# A nanobody against a Sphingomonas DUF2635 protein

The target is a DUF2635 domain-containing protein from Sphingomonas, and the binder is a nanobody. Every structure and binding outcome here is a prediction from a modeled interface, with nothing measured.

Target sequence: MSDRRFIKPAPGLSVHDPETGRPLVPQGRGVAWNSWWQRRWNDRDVIATTEAEIAAAEKAAEKAAAKAATKPAEGSTEQ

Starting nanobody: QVQLVESGGGLVQAGGSLRLSCAASGRLGDDYLMGWFRQAQGKEREFVATILLDDGSTYYTNSVKGRFTISRDDATNTVYLQMNSLKPEDTAIYYCAALDPSSSTTRRPNDPNYYWGQGTQVTVSS

The predicted pose of the binder on its target:
């Protein structure tokens, strides 16, 4: 009965995610469609995205986090 | 406007079971979320489980999947958390929570305004 759709918060909004108890991540995620998400959609709290757009945003975020957390390699001990 | 009355907490040995209950008073829409959060000493309050009153959809944090079951009595505004295979790591104050979905979206990156119960202590001894 449920289907899977890819959604993200509309610009400037913080939308509660009942699966995590936290705000829906800004890049969006796939959700099992139910009455909660239908109401968020009807109220224009969420907008459509795609699996590919989510994956690209996550990869970009991972790359940015790795750059910000640059540190000596684990084998970098005094020799 | 909404009051939540919790029961069922206590002391239990690891591997044991407890069932928490939360009775809501006041007006709840059929589309409310209800659920459970917990706060261990020295930690932030964390999500445990929720149920959407409208269609019965349930959600669980990963550490409790397969062990905890949230359910609702169809005849009442009462929500249960059946906790099986309890571990010492489950020790926490457990809070019942309810959310009016009309307050679930904000213009700030804040958690929504849940109604909260008083909390009930669950202690799991090893």
């Amino acid at each position: 009965m449920s289907d899977r759709r890819f959604i993200k918060p509309a610009p400037g909004l913080s939308v509660h995610d009942p699966e995590t108890g936290r705000p829906l991540v800004p890049q969006g995620r796939g959700v099992a469609w139910n009455s909660w998400w239908q109401r968020r959609w009807n109220d224009r709290d969420v907008i459509a995205t795609t699996e590919a757009e989510i994956a690209a945003a996550e990869k970009a975020a991972e790359k940015a986090a790795a750059k910000a957390a640059t540190k000596p390699a684990e084998g970098s001990t005094e020799q | 406007q909404v009051q939540l009355v919790e029961s069922g907490g206590g002391l239990v040995q690891a591997g044991g079971s407890l069932r928490l209950s939360c009775a809501a008073s006041g007006r709840l829409g059929d589309d409310y979320l209800m659920g459970w959060f917990r706060q261990a000493q020295g930690k932030e309050r964390e999500f445990v489980a929720t149920i959407l009153l409208d269609d019965g959809s349930t959600y669980y944090t990963n550490s409790v999947k397969g062990r905890f079951t949230i359910s609702r009595d169809d005849a009442t505004n009462t929500v249960y958390l059946q906790m099986n295979s309890l571990k010492p790591e489950d020790t926490a104050i457990y809070y019942c929570a309810a959310l009016d979905p009309s307050s679930s979206t904000t213009r700030r990156p804040n958690d929504p305004n849940y109604y909260w119960g008083q909390g009930t202590q669950v202690t799991v001894s090893s």

Numbering runs sequentially along each chain, without an antibody scheme. The nanobody's CDR3 loop lies along the target strand from Leu13 to His16. CDR1 and CDR2 meet the target helix bearing Ser35, Trp36 and Arg39 and the loop around Pro18, which the framework also touches. Each variant mutates the current lead, initially this design, and is compared with it.

## CDR3 and the neighboring CDR1

What does T106P do to binder Thr106, whose backbone hydrogen-bonds to that of target Ser14?

Prediction: The mutation is damaging. Pro106 only grazes target Leu13 and Ser14, and binder Ser104 loses its hold on target His16 and Trp36. Proline lacks a backbone NH, which probably disrupts pairing with the strand.

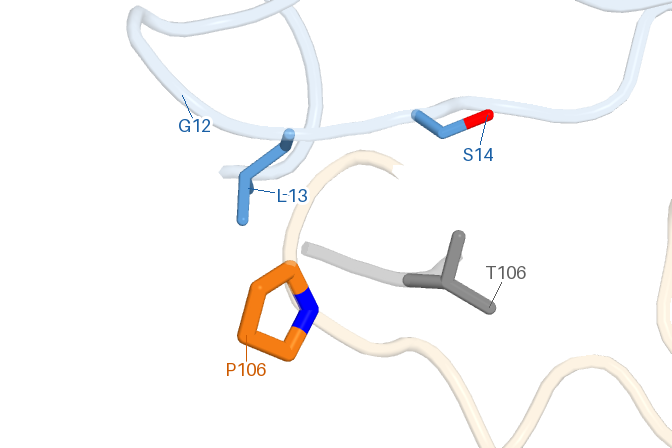
T106P near target Gly12, Leu13 and Ser14, with the old side chain gray, the new one orange and target residues blue. These views use one predicted model apiece and draw its polar contacts as dashes; some don't hold up in repeat predictions, and the text doesn't count them.

How does L99S fare, where binder Leu99 rests against target His16?

Prediction: It proves damaging, and the complex cannot be modeled with confidence. Serine is probably too small and polar to cover the histidine ring.

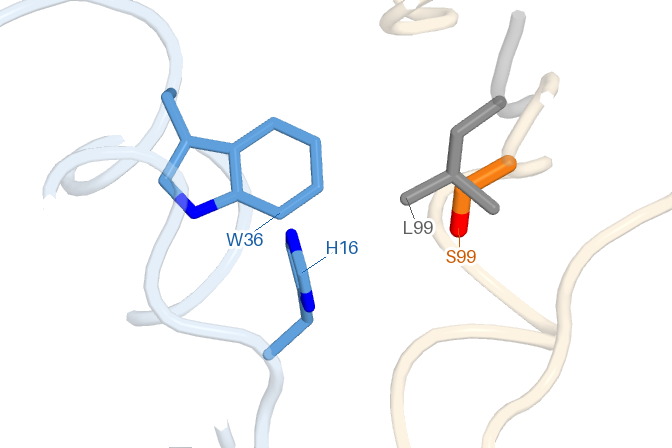
L99S with target His16 and Trp36.

What about D31W/P112S? Binder Asp31 forms a salt bridge with target Arg39, and binder Pro112 touches target His16.

Prediction: The pair is tolerated, and the lead stays. Neither new residue holds a steady contact, while binder Leu99 takes over from Pro101 against target Trp36, perhaps offsetting the losses.

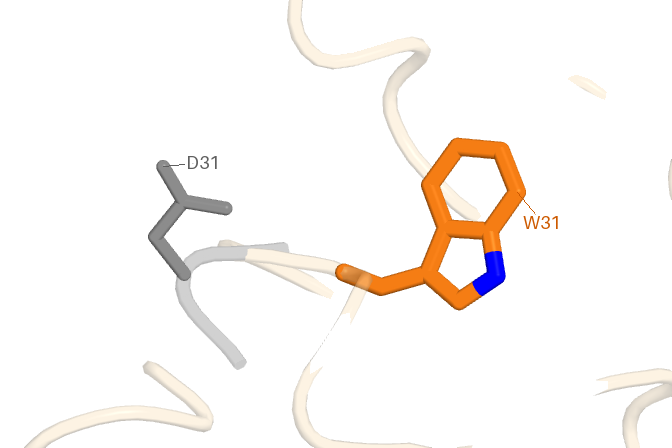
D31W, with the old binder laid onto the new pose and no target residue close enough to draw.

How does N110H affect a binder position that just brushes target Ser14 and Pro23?

Prediction: The swap is tolerated but not adopted. Histidine remains equally peripheral, and binder Asp31 loses its salt bridge at no apparent net cost.

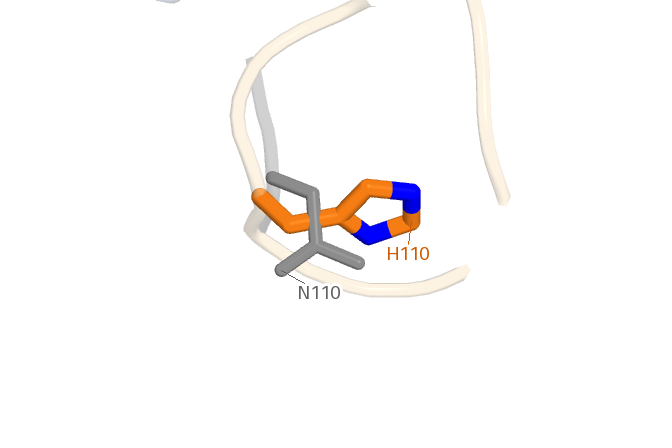
N110H, with no target residue close enough to draw.

## Around the target helix

What happens with P101S, where the binder's CDR3 proline leans on target Trp36?

Prediction: Serine is advantageous, and this variant becomes the lead. Ser101 only skims target Arg40, but binder Thr50 and Leu52 settle against target Pro18, and binder Arg108 gains a backbone bond to target Gly12. The Asp31 salt bridge and a bond from binder Asp55 to target Ser35 are lost. Releasing proline's constraint may let the loops seat better.

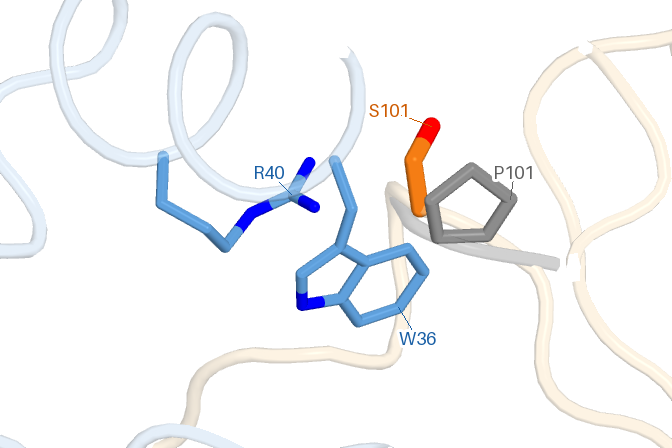
P101S with target Trp36 and Arg40.

And D55S, in CDR2, where binder Asp55 now makes only glancing contact with target Asn34 and Ser35?

Prediction: This is advantageous and joins P101S in the lead. Ser55 has no steady partner, so contacts do not explain the gain. Shedding an unpaired charge beside binder Asp54 may help.

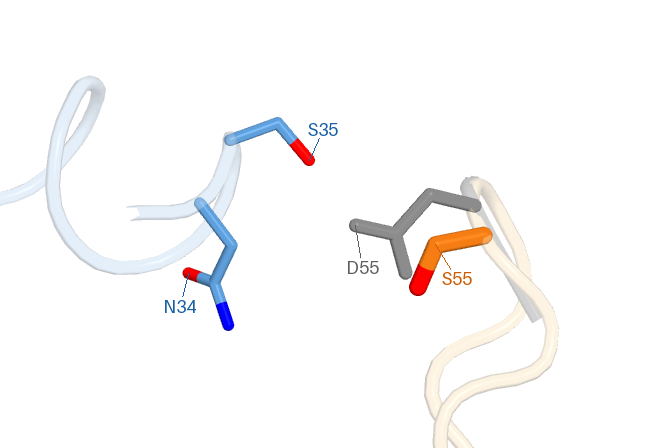
D55S with target Asn34 and Ser35.

## The target loops and strand

What comes of Y59V/R108L? Binder Tyr59 lies against target Pro18 and Glu19 and hydrogen-bonds to Asn34. Binder Arg108 bonds to the backbones of target Gly12 and Leu13.

Prediction: Together they are severely damaging, leaving no reliable model of the complex. Losing tyrosine's ring and hydroxyl is a plausible cause, but neither mutation is isolated.

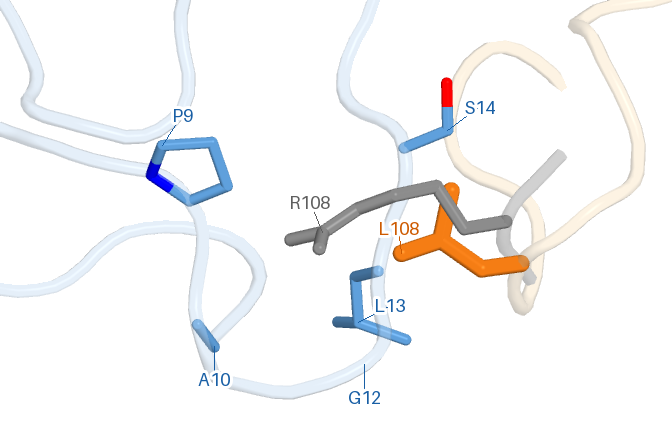
R108L with target Gly12, Leu13 and Ser14.

How does R108I behave at that same binder arginine beside target Gly12 and Leu13?

Prediction: Isoleucine is tolerated, leaving the lead unchanged. It keeps the backbone bond to Gly12 and lies along Gly12, Leu13 and Ser14, suggesting that nonpolar contact can substitute for arginine's bond to Leu13.

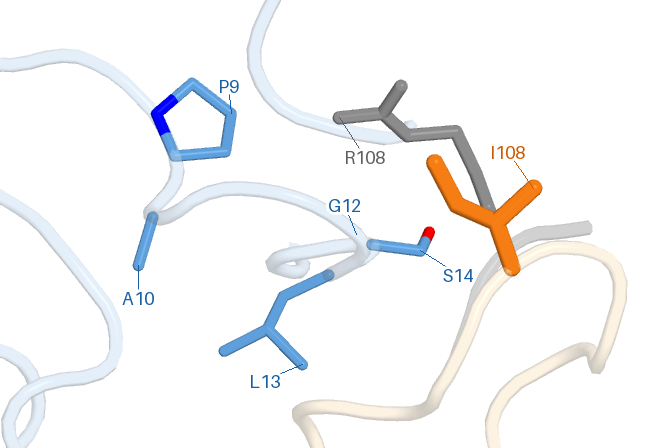
R108I with target Gly12, Leu13 and Ser14.

What does T106V do where binder Thr106 pairs with the backbone of target Ser14?

Prediction: The effect is severely damaging, and the binder's placement becomes uncertain. Valine has nearly threonine's shape, so the missing hydroxyl may be responsible.

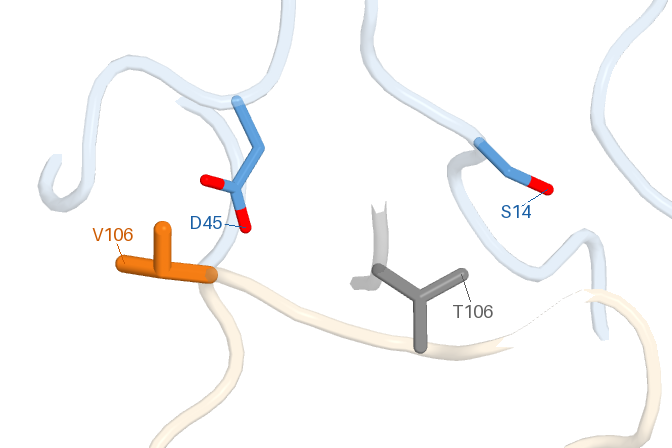
T106V laid onto the earlier design's pose, with target Ser14 and Asp45.

What about S104W, at the binder serine that sits against target Trp36?

Prediction: Tryptophan is highly damaging. It touches target Trp36 and Arg40 and bonds to the His16 backbone, but binder Asp31, Leu33 and Ser101 lose contact with target Arg39, Pro18 and Trp36, respectively. Its bulk probably pushes neighbors away.

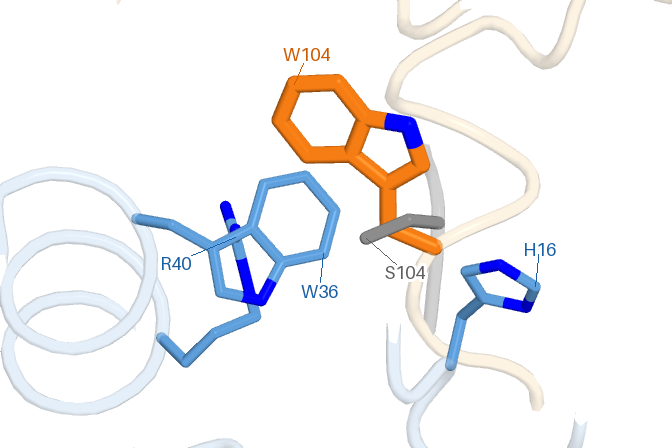
S104W with target His16, Trp36 and Arg40.

How does T105Y fare? Binder Thr105 nestles among target Leu13, Val15 and Asp45, hydrogen-bonding to the aspartate.

Prediction: Severely damaging, with no trustworthy binding arrangement. A site that fits threonine probably has no room for an aromatic ring.

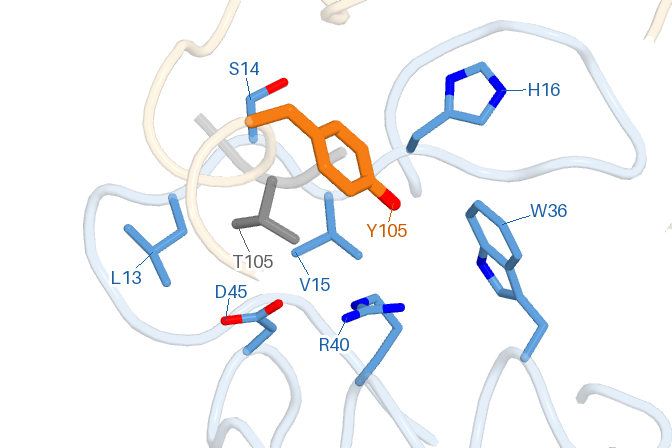
T105Y laid onto the earlier design's pose, with target Leu13, Val15 and Asp45 among the residues drawn.

What happens when S104T adds a methyl group to the binder serine beside target Trp36?

Prediction: It is damaging, though less so than tryptophan. Thr104 makes the same contacts as Trp104, and binder Pro112 meets target His16, but binder Ser101 loses Trp36 and its backbone bond to target Arg40. Even modest bulk seems to crowd this spot.

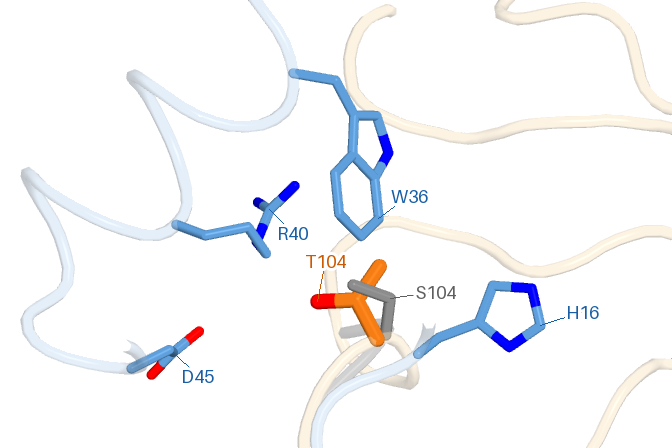
S104T with target His16, Trp36 and Arg40.

What does R108I/Y114F bring? Binder Arg108 bonds to target Gly12 and Leu13, while binder Tyr114 both touches and hydrogen-bonds to target His16.

Prediction: The combination is advantageous, and both mutations enter the lead. Ile108 again lines Gly12 through Ser14, and Phe114 stays against His16 without the hydrogen bond. Since R108I alone was neutral, Y114F appears to make the difference, though it may need its partner. A purely nonpolar ring may suit the histidine better.

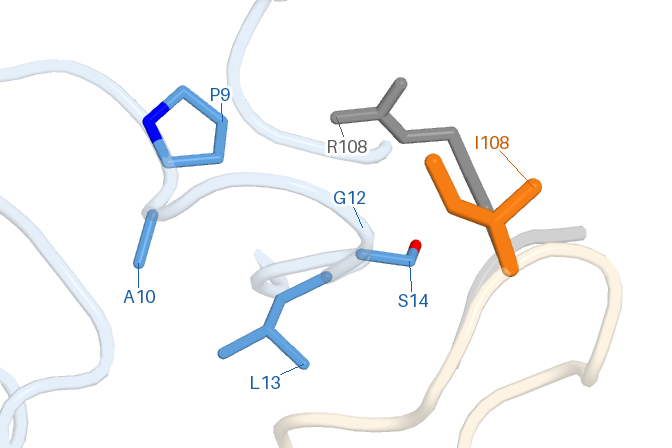
R108I, made together with Y114F, near target Gly12, Leu13 and Ser14.

## CDR1 and the CDR3 threonines

How does D30S affect a binder CDR1 position with no lasting target contact?

Prediction: The change is damaging. Ser30 has no steady partner either, so contacts offer no explanation. Aspartate might support the loop's shape or provide a favorable charge.

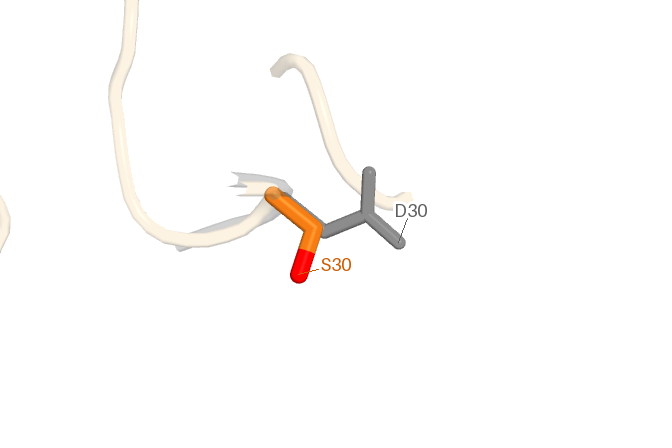
D30S, with no target residue close enough to draw.

How does T106V behave in the current lead, where binder Thr106 still pairs with target Ser14?

Prediction: Again it is severely damaging. This time the backbone bond survives, so that bond alone is evidently insufficient. Proline and valine both lack threonine's hydroxyl, which might stabilize the loop or favor contact with water.

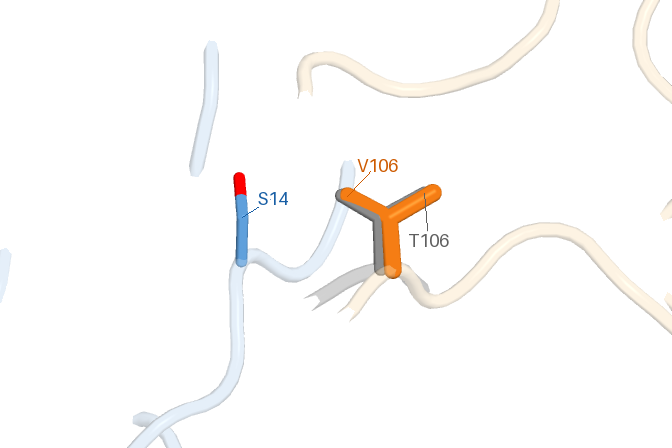
T106V with target Ser14.

What does T105N do to the binder threonine that touches target Leu13 and hydrogen-bonds to Asp45?

Prediction: Asparagine is highly damaging. It holds no steady contact, and binder Ser104 loses target His16 and Trp36. New bonds from binder Ser103 to target Asp43 and Asp45 do not compensate. Polarity apparently cannot replace threonine's compact fit.

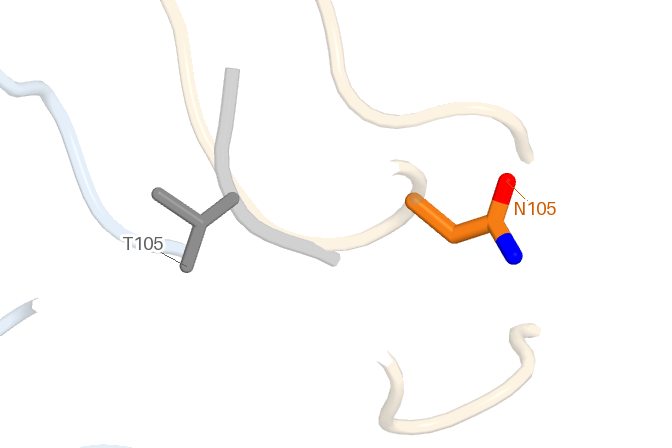
T105N, with the old binder laid onto the new pose and no target residue close enough to draw.

And T105E, at the same binder site beside target Leu13 and Asp45?

Prediction: The damage is again severe. Glu105 finds no stable partner, and the backbone bonds to target Ser14 and His16 disappear, although binder Arg107 gains a salt bridge to Asp45. Glutamate probably adds repulsion from Asp45 to a poor fit.

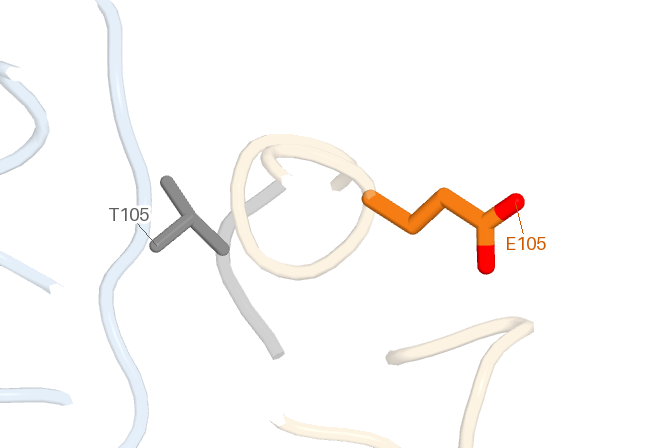
T105E, with the old binder laid onto the new pose and no target residue close enough to draw.

What does D31W do alone, with binder Asp31 resting against target Arg39?

Prediction: It is severely damaging, and no dependable complex emerges. The same mutation was tolerated alongside P112S in the starting design, so its effect seems to depend on context. The reseated loops may leave less room for tryptophan.

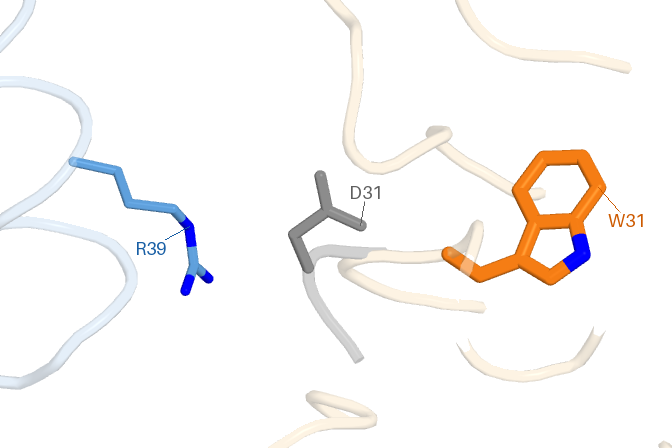
D31W laid onto the earlier design's pose, with target Arg39.

## The whole interface

The best design carries D55S/P101S/R108I/Y114F. It is predicted to bind far better than the start, with a confidently modeled interface.

Final nanobody: QVQLVESGGGLVQAGGSLRLSCAASGRLGDDYLMGWFRQAQGKEREFVATILLDSGSTYYTNSVKGRFTISRDDATNTVYLQMNSLKPEDTAIYYCAALDSSSSTTRIPNDPNFYWGQGTQVTVSS

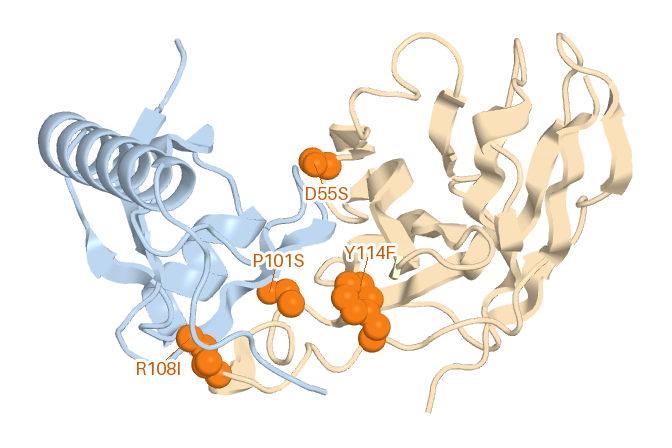
The final complex, with the target pale blue, the binder pale orange and side chains that differ from the start as orange spheres.

## What this target wants

The predictions favor a CDR3 that pairs with the target backbone, through binder positions 104, 106 and 108 to His16, Ser14 and Gly12. They favor a small serine at 104 and threonines at 105 and 106, with Thr105 touching target Leu13 and bonding to Asp45. Position 108 accepts arginine or isoleucine.

Nonpolar Leu99 and Phe114 on the binder suit target His16, while binder Ser101 hydrogen-bonds to target Arg39 and Arg40. Binder Leu33, Leu52 and Tyr59 cover target Pro18, and binder Asp54 forms a salt bridge with Arg39, though none of these four is varied alone.

The predictions also favor serine at binder position 55 and keeping Asp30 and Asp31. They argue against added bulk at 104, larger or acidic side chains at 105, proline or valine at 106, serine at 99 and, in the final design, tryptophan at 31.